The target was a sigma factor from Microbacteriaceae, or possibly one domain of it. Sigma factors direct bacterial RNA polymerase to promoters. The site was a helical surface mixing aromatic, aliphatic and charged side chains.

Target sequence: MLEGMVIDGLEIPDDGTTRVDRVGVLLGRIAEGDESAFARLYDLLSPRVFGLIVATVGDRAQSERVLQDVFLEVWRAAARFAPAGERGRPWVLAIAQRRAADAATA

Starting minibinder, 67 residues: SLSSEQLRVVQRKAMRLVIKNGYSKDNLDESVKSAYETLQKDPEFKKYGISLDSFRELFESIYKSLQ

Here is the predicted structure of the unmutated complex.
């Protein structure tokens, strides 16, 4: 029986220690080839990812290219996401931060 | 060149389609036309009036990134 966060268990923290990691769940489906989960992840995160990119890169056209590359890397690399030790949103944002920084210094 | 708002919608639809169909590089021009024809059936894509030439650039960048 889950309690709070494991399977369908018993323990209930109310403070958000529930391990419902929506981005991580979508990444797991993406790793299995689910392009619908990819589209949902894009809709969920692309506004915030684009904001991060444009704040770093400045140029909007370049930022649009970086945004595309971020999500294509997410598609290719989702199988490397390790849900036991990582959370999905920071994992995606790390890709975005790296690519934005690389674009800004090029 | 696409505006930012237009590009986000178009990018998502194009990326999903290329991912789903896994187009072959043996005749990339035909793959581009086929993907374009498919997306032209989607009113949310069609309303932006994207030319085949603009779409080709987007398709090729996505396809190349997925290799």

All structures and outcomes here were model predictions, not experimental results. Binder helix 1 ran past target E64, Y42, F38 and E35, while helix 4 lay against target Q68, L72 and R76. Each variant was made from the current lead, initially the starting design, and compared with it.

The first variant, R8A, I19V and S65E, gave a large predicted loss in affinity. It could not be placed reliably on the target. The mutations shortened side chains that had touched target L67, F38 and W75 and introduced an acid, but their effects could not be separated.

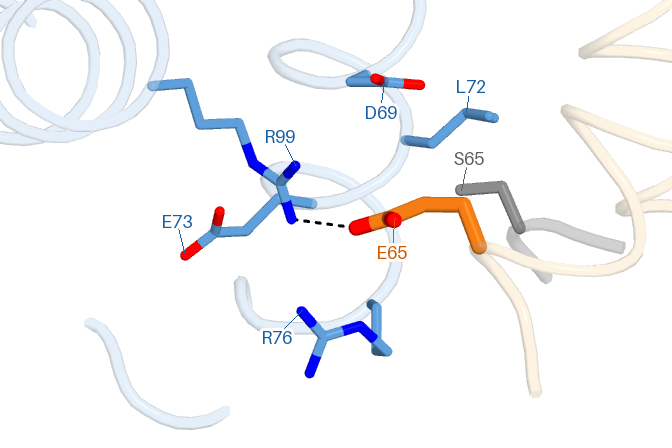
S65E near target D69, L72 and R76, with the old side chain gray, the new one orange and target residues blue. In every panel, a dashed line is a polar contact in that particular model; the text counts only contacts that most of the models share.

The modelled interaction of the Q11F, I19L and S61K variant was far weaker. Phenylalanine reached target F38, F71 and L72 but gave up glutamine's hydrogen bonds to Y42 and the E64 backbone. Binder L19 touched target E35 and W75 but no longer F38. Even a new salt bridge from binder K61 to target D69 apparently could not compensate.

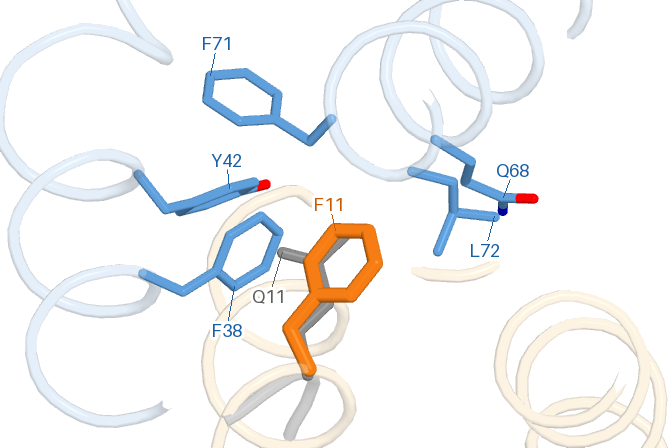
Q11F among target F38, Y42, Q68, F71 and L72, with the old binder laid onto the new pose.

K20M alone was predicted to disfavor binding strongly. Methionine still touched target E35, but lacked lysine's positive charge, which probably suited that acid. Elsewhere, binder S65 lost a hydrogen bond to target R76.

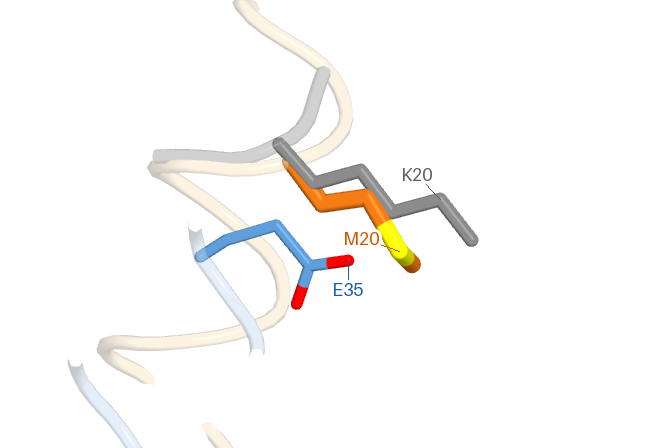
K20M beside target E35.

With I19R, the binder was expected to bind much less tightly. Isoleucine had rested against target F38 and W75. Losing that hydrophobic contact may have been costly in this background, although no dependable arrangement emerged to confirm it.

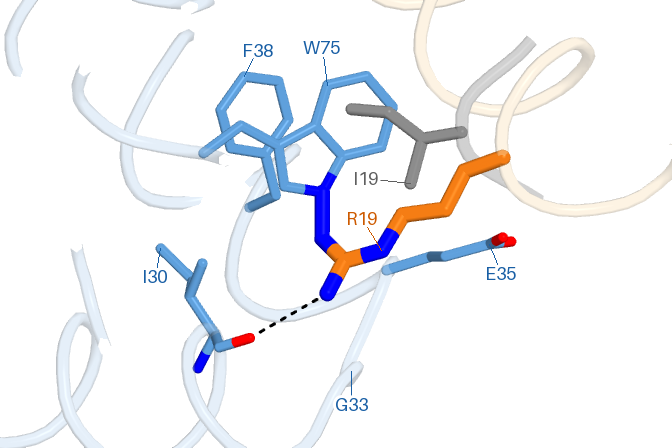
I19R near target E35, F38 and W75.

For L2E, Q11E and R16T, the prediction was a loss in affinity. Binder E11 kept the hydrogen bond to target Y42 but not the one to the E64 backbone, and threonine lacked arginine's bond to target S36. Binder position 2, in a loop, made no lasting contact in either form.

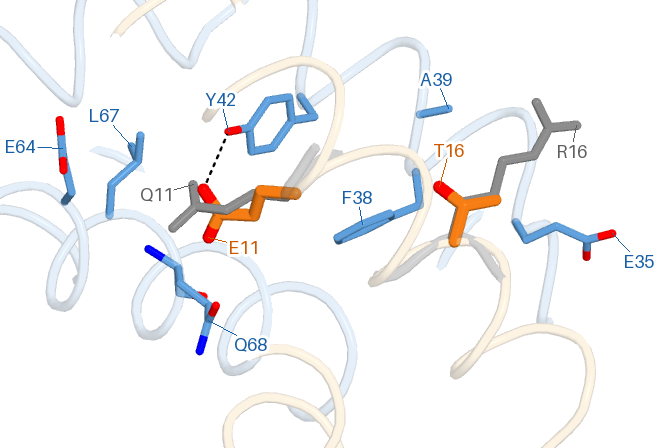
Q11E and R16T with target E35, Y42, E64 and Q68.

The S4Y, R12H and M15W variant lost much of its computed binding strength. Its position on the target was uncertain. The original residues, all in helix 1, had supplied hydrogen bonds to target R60 and E64, a salt bridge to D43, and packing among F38, Y42 and L72. Tryptophan may have been too bulky for the space that flexible methionine had filled.

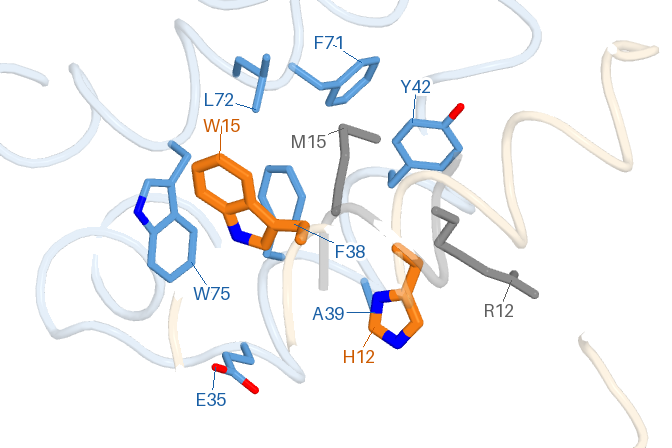
M15W and R12H near target F38, Y42, F71 and L72.

L66N, in helix 4, strongly disfavored binding in the model. Leucine had leaned on target L72, whereas asparagine only grazed it, and binder S65 lost a hydrogen bond to target R76. A polar amide was probably a poor partner for this hydrophobic spot.

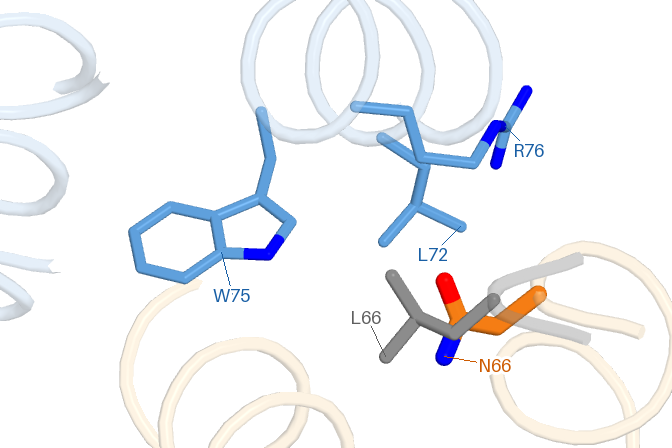
L66N beside target L72, W75 and R76.

With S3R, Q11I and L58Q, predicted binding was far looser, and no trustworthy complex emerged. Isoleucine could not reproduce the side-chain hydrogen bonds of binder Q11. Binder S3 had made no lasting contact. Binder L58, in helix 4, had scarcely met the target, so its replacement may have disturbed the binder's own fold.

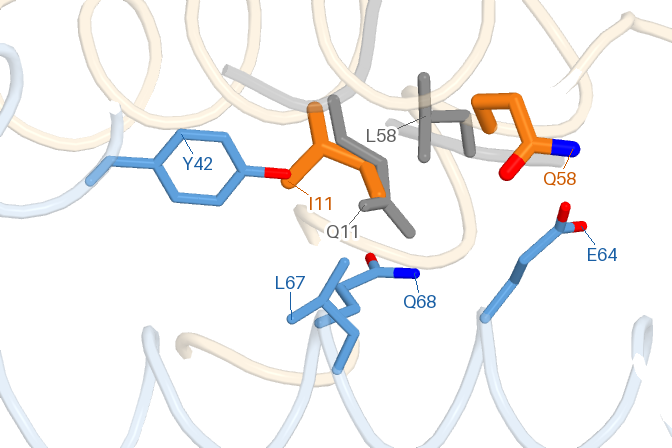
Q11I and L58Q near target Y42, E64, L67 and Q68.

S3H, R12E and K20M brought a predicted drop in affinity. Reversing the charge at binder position 12 removed the salt bridge to target D43, while histidine only brushed target R60. The contacts did not clearly explain why this set fared less badly than K20M alone.

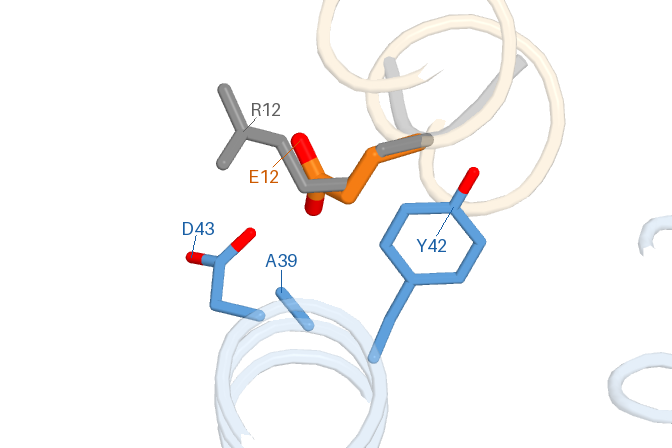
R12E with target A39, Y42 and D43.

The computed interaction of the I19V, I62Q and S65L variant weakened greatly, and its placement was unreliable. Leucine could not make the side-chain hydrogen bond that binder S65 had offered target R76. Glutamine put a polar group where binder I62 had rested on target Q68 and L72, and valine offered less surface to F38 and W75. Any of these could have contributed.

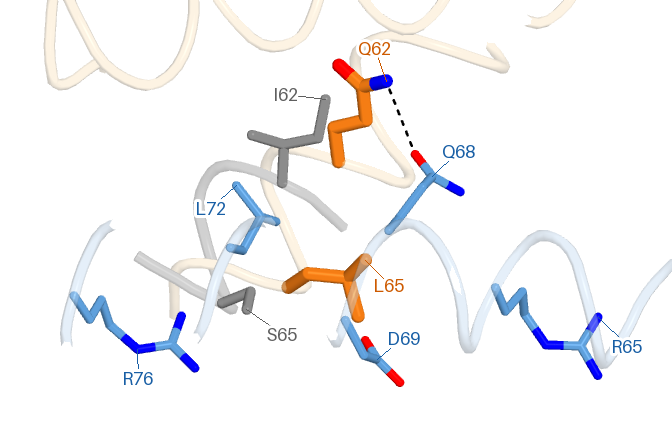
S65L and I62Q near target Q68, D69, L72 and R76.

L7F, Q11N and S65K together were predicted to favor binding, and this variant became the current lead. Phenylalanine extended the contact at position 7 from target E64 to L67, and the shorter asparagine hydrogen-bonded to target Y42 and Q68. Lysine gave up serine's bonds to target R76, but lay along Q68 and L72 and formed a salt bridge with D69. The backbone of binder L2 and S3 also replaced S4 as the partner of target R60. No one mutation could be credited, since none was tested alone.

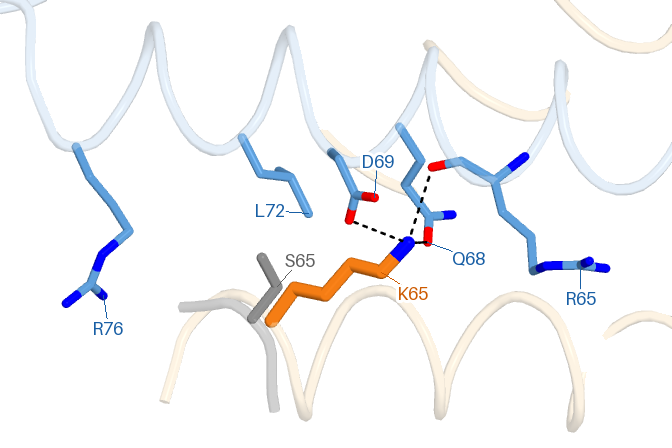
S65K with target R65, Q68, D69, L72 and R76.

With F7M, R8Q and K20P, the binder was expected to bind far less tightly than the current lead. No reliable complex was obtained. Proline lacks the backbone NH that a helix uses, so it may have distorted helix 1 as well as removing the charge beside target E35. The other mutations replaced side chains that had both touched target L67.

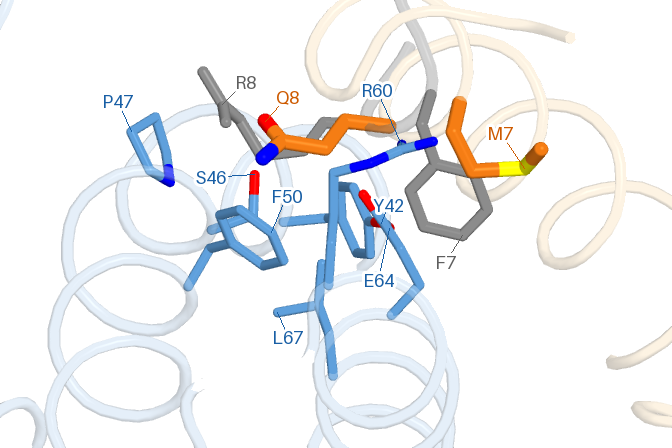
R8Q and F7M near target Y42, S46, P47, E64 and L67.

For S3W, R12W and I19Y, the prediction was a large loss in affinity. Binder W3 found new contacts around target F50 and E64. However, W12 could not keep the salt bridge to target D43, and Y19 touched target F38 without reaching W75. The added aromatic surface apparently did not make up for what was displaced.

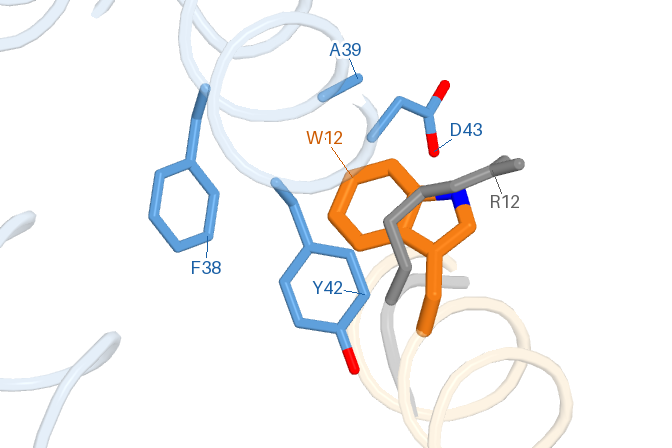
R12W with target F38, A39, Y42 and D43.

The modelled interaction of the N11I variant lost much of its strength. Isoleucine still sat against target Y42 and Q68, but could hydrogen-bond to neither, and binder M15, I62 and K65 all lost their packing against Q68. This single substitution, between residues of similar size, suggested that position 11 needed a polar group.

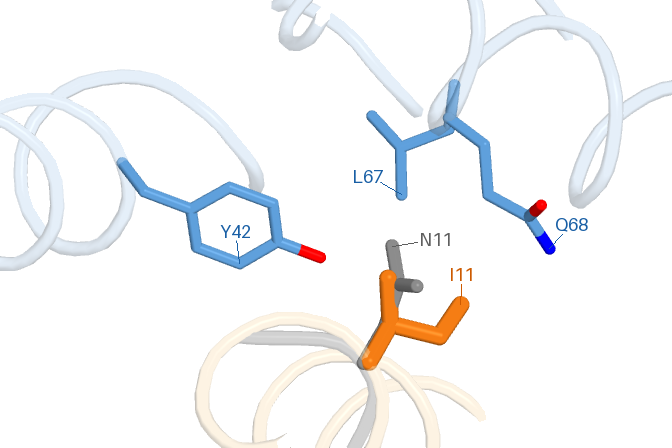
N11I with target Y42, L67 and Q68.

F7H, K65Q and L66I had a roughly neutral influence on predicted binding and were not carried forward. Histidine lost the contact with target L67, and isoleucine only skimmed L72 and W75. Glutamine exchanged the salt bridge to target D69 for hydrogen bonds to D69 and R76, so gains and losses may have balanced.

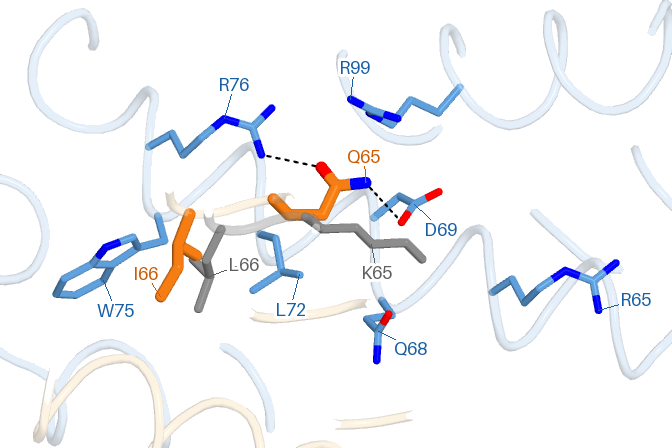
K65Q and L66I with target D69, L72, W75 and R76.

With R8N, N11D and R16Q, computed binding was less tight. The short asparagine at position 8 hardly reached target Y42, S46, P47 and L67, and glutamine lost arginine's hydrogen bond to target S36. Binder D11 retained the bonds to target Y42 and Q68, which may explain why the loss was milder than with N11I.

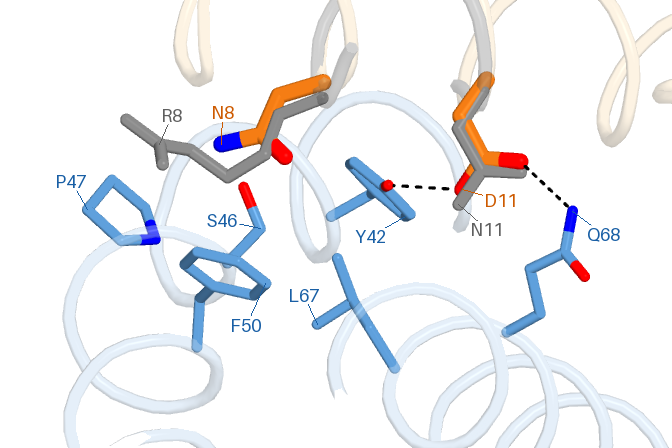
R8N and N11D with target Y42, S46, P47, L67 and Q68.

R16I alone gave a predicted gain in affinity and was kept in the current lead. Arginine had touched target E35 and hydrogen-bonded to S36. Isoleucine gave up that bond and settled against E35, F38 and A39. Covering those last two hydrophobic residues was probably worth more than the polar contact, and neither threonine nor glutamine had done so at this position.

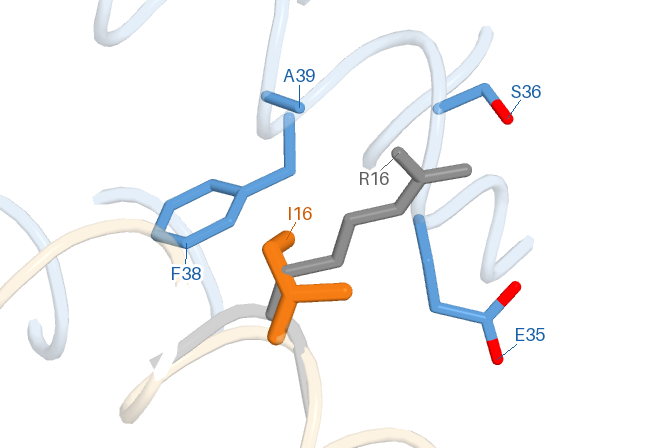
R16I with target E35, S36, F38 and A39.

The modelled interaction of the R8L, I19R and K20R variant gained strength, making it the current lead. Leucine kept the backbone hydrogen bond to target Y42 and arginine's packing partners, and added F50. Binder R20 formed a salt bridge with target E35, which lysine had by then only grazed, and R19 lay against target W75. I19R had been strongly unfavorable alone in the starting design. Here binder I16 covered target F38 and also reached W75, so it may have taken over the hydrophobic role of I19. Whether R19 helped or was merely tolerated could not be determined.

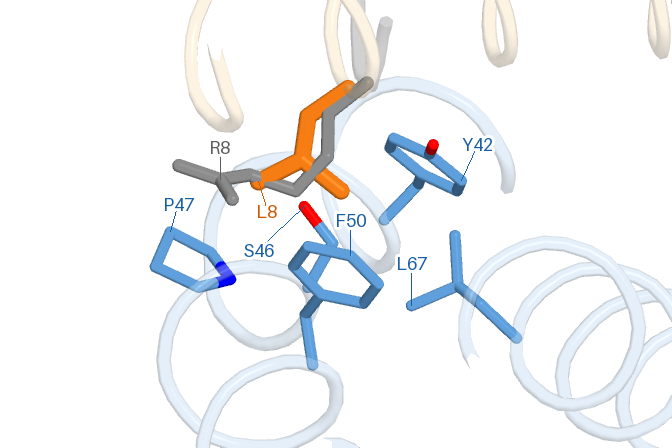
R8L with target Y42, S46, P47, F50 and L67.

This last variant was the best overall, with predicted binding far better than that of the starting design. It carried L7F, R8L, Q11N, R16I, I19R, K20R and S65K.

Final sequence: SLSSEQFLVVNRKAMILVRRNGYSKDNLDESVKSAYETLQKDPEFKKYGISLDSFRELFESIYKKLQ

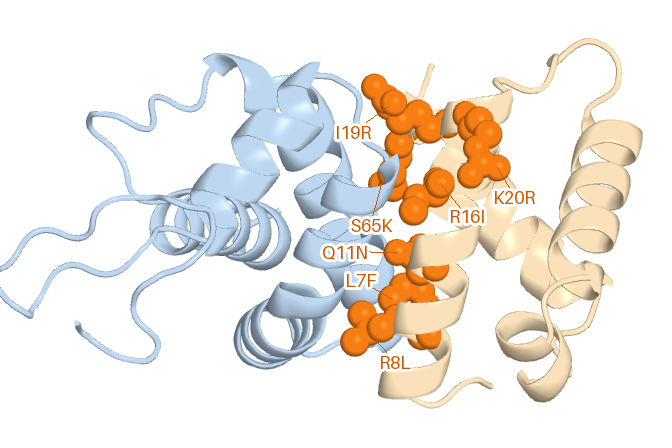
The whole final complex, with the target pale blue, the binder pale orange and side chains that differ from the start as orange spheres.

The predictions favored a binder whose helix 1 combined hydrophobic packing with well-placed polar groups. The clearest evidence, from single mutations, supported a hydrogen-bonding side chain such as asparagine at position 11 for target Y42 and Q68, isoleucine at 16 for target F38 and A39, and a positive charge at 20 for target E35. On helix 4, it supported a hydrophobic residue at 66 beside target L72. Combined mutations pointed less firmly to phenylalanine at binder position 7 and leucine at 8 around target L67, arginine at 12 for target D43, methionine at 15 for target F71 and L72, and lysine or glutamine at 65 for target D69.

The predictions disfavored hydrophobic residues at binder position 11, asparagine at 66, and variants that removed the positive charge at 12 or 20. Replacing isoleucine at binder position 19 was favorable only in a design that also carried L8, I16 and R20, so a mutation's value had to be judged together with its neighbors.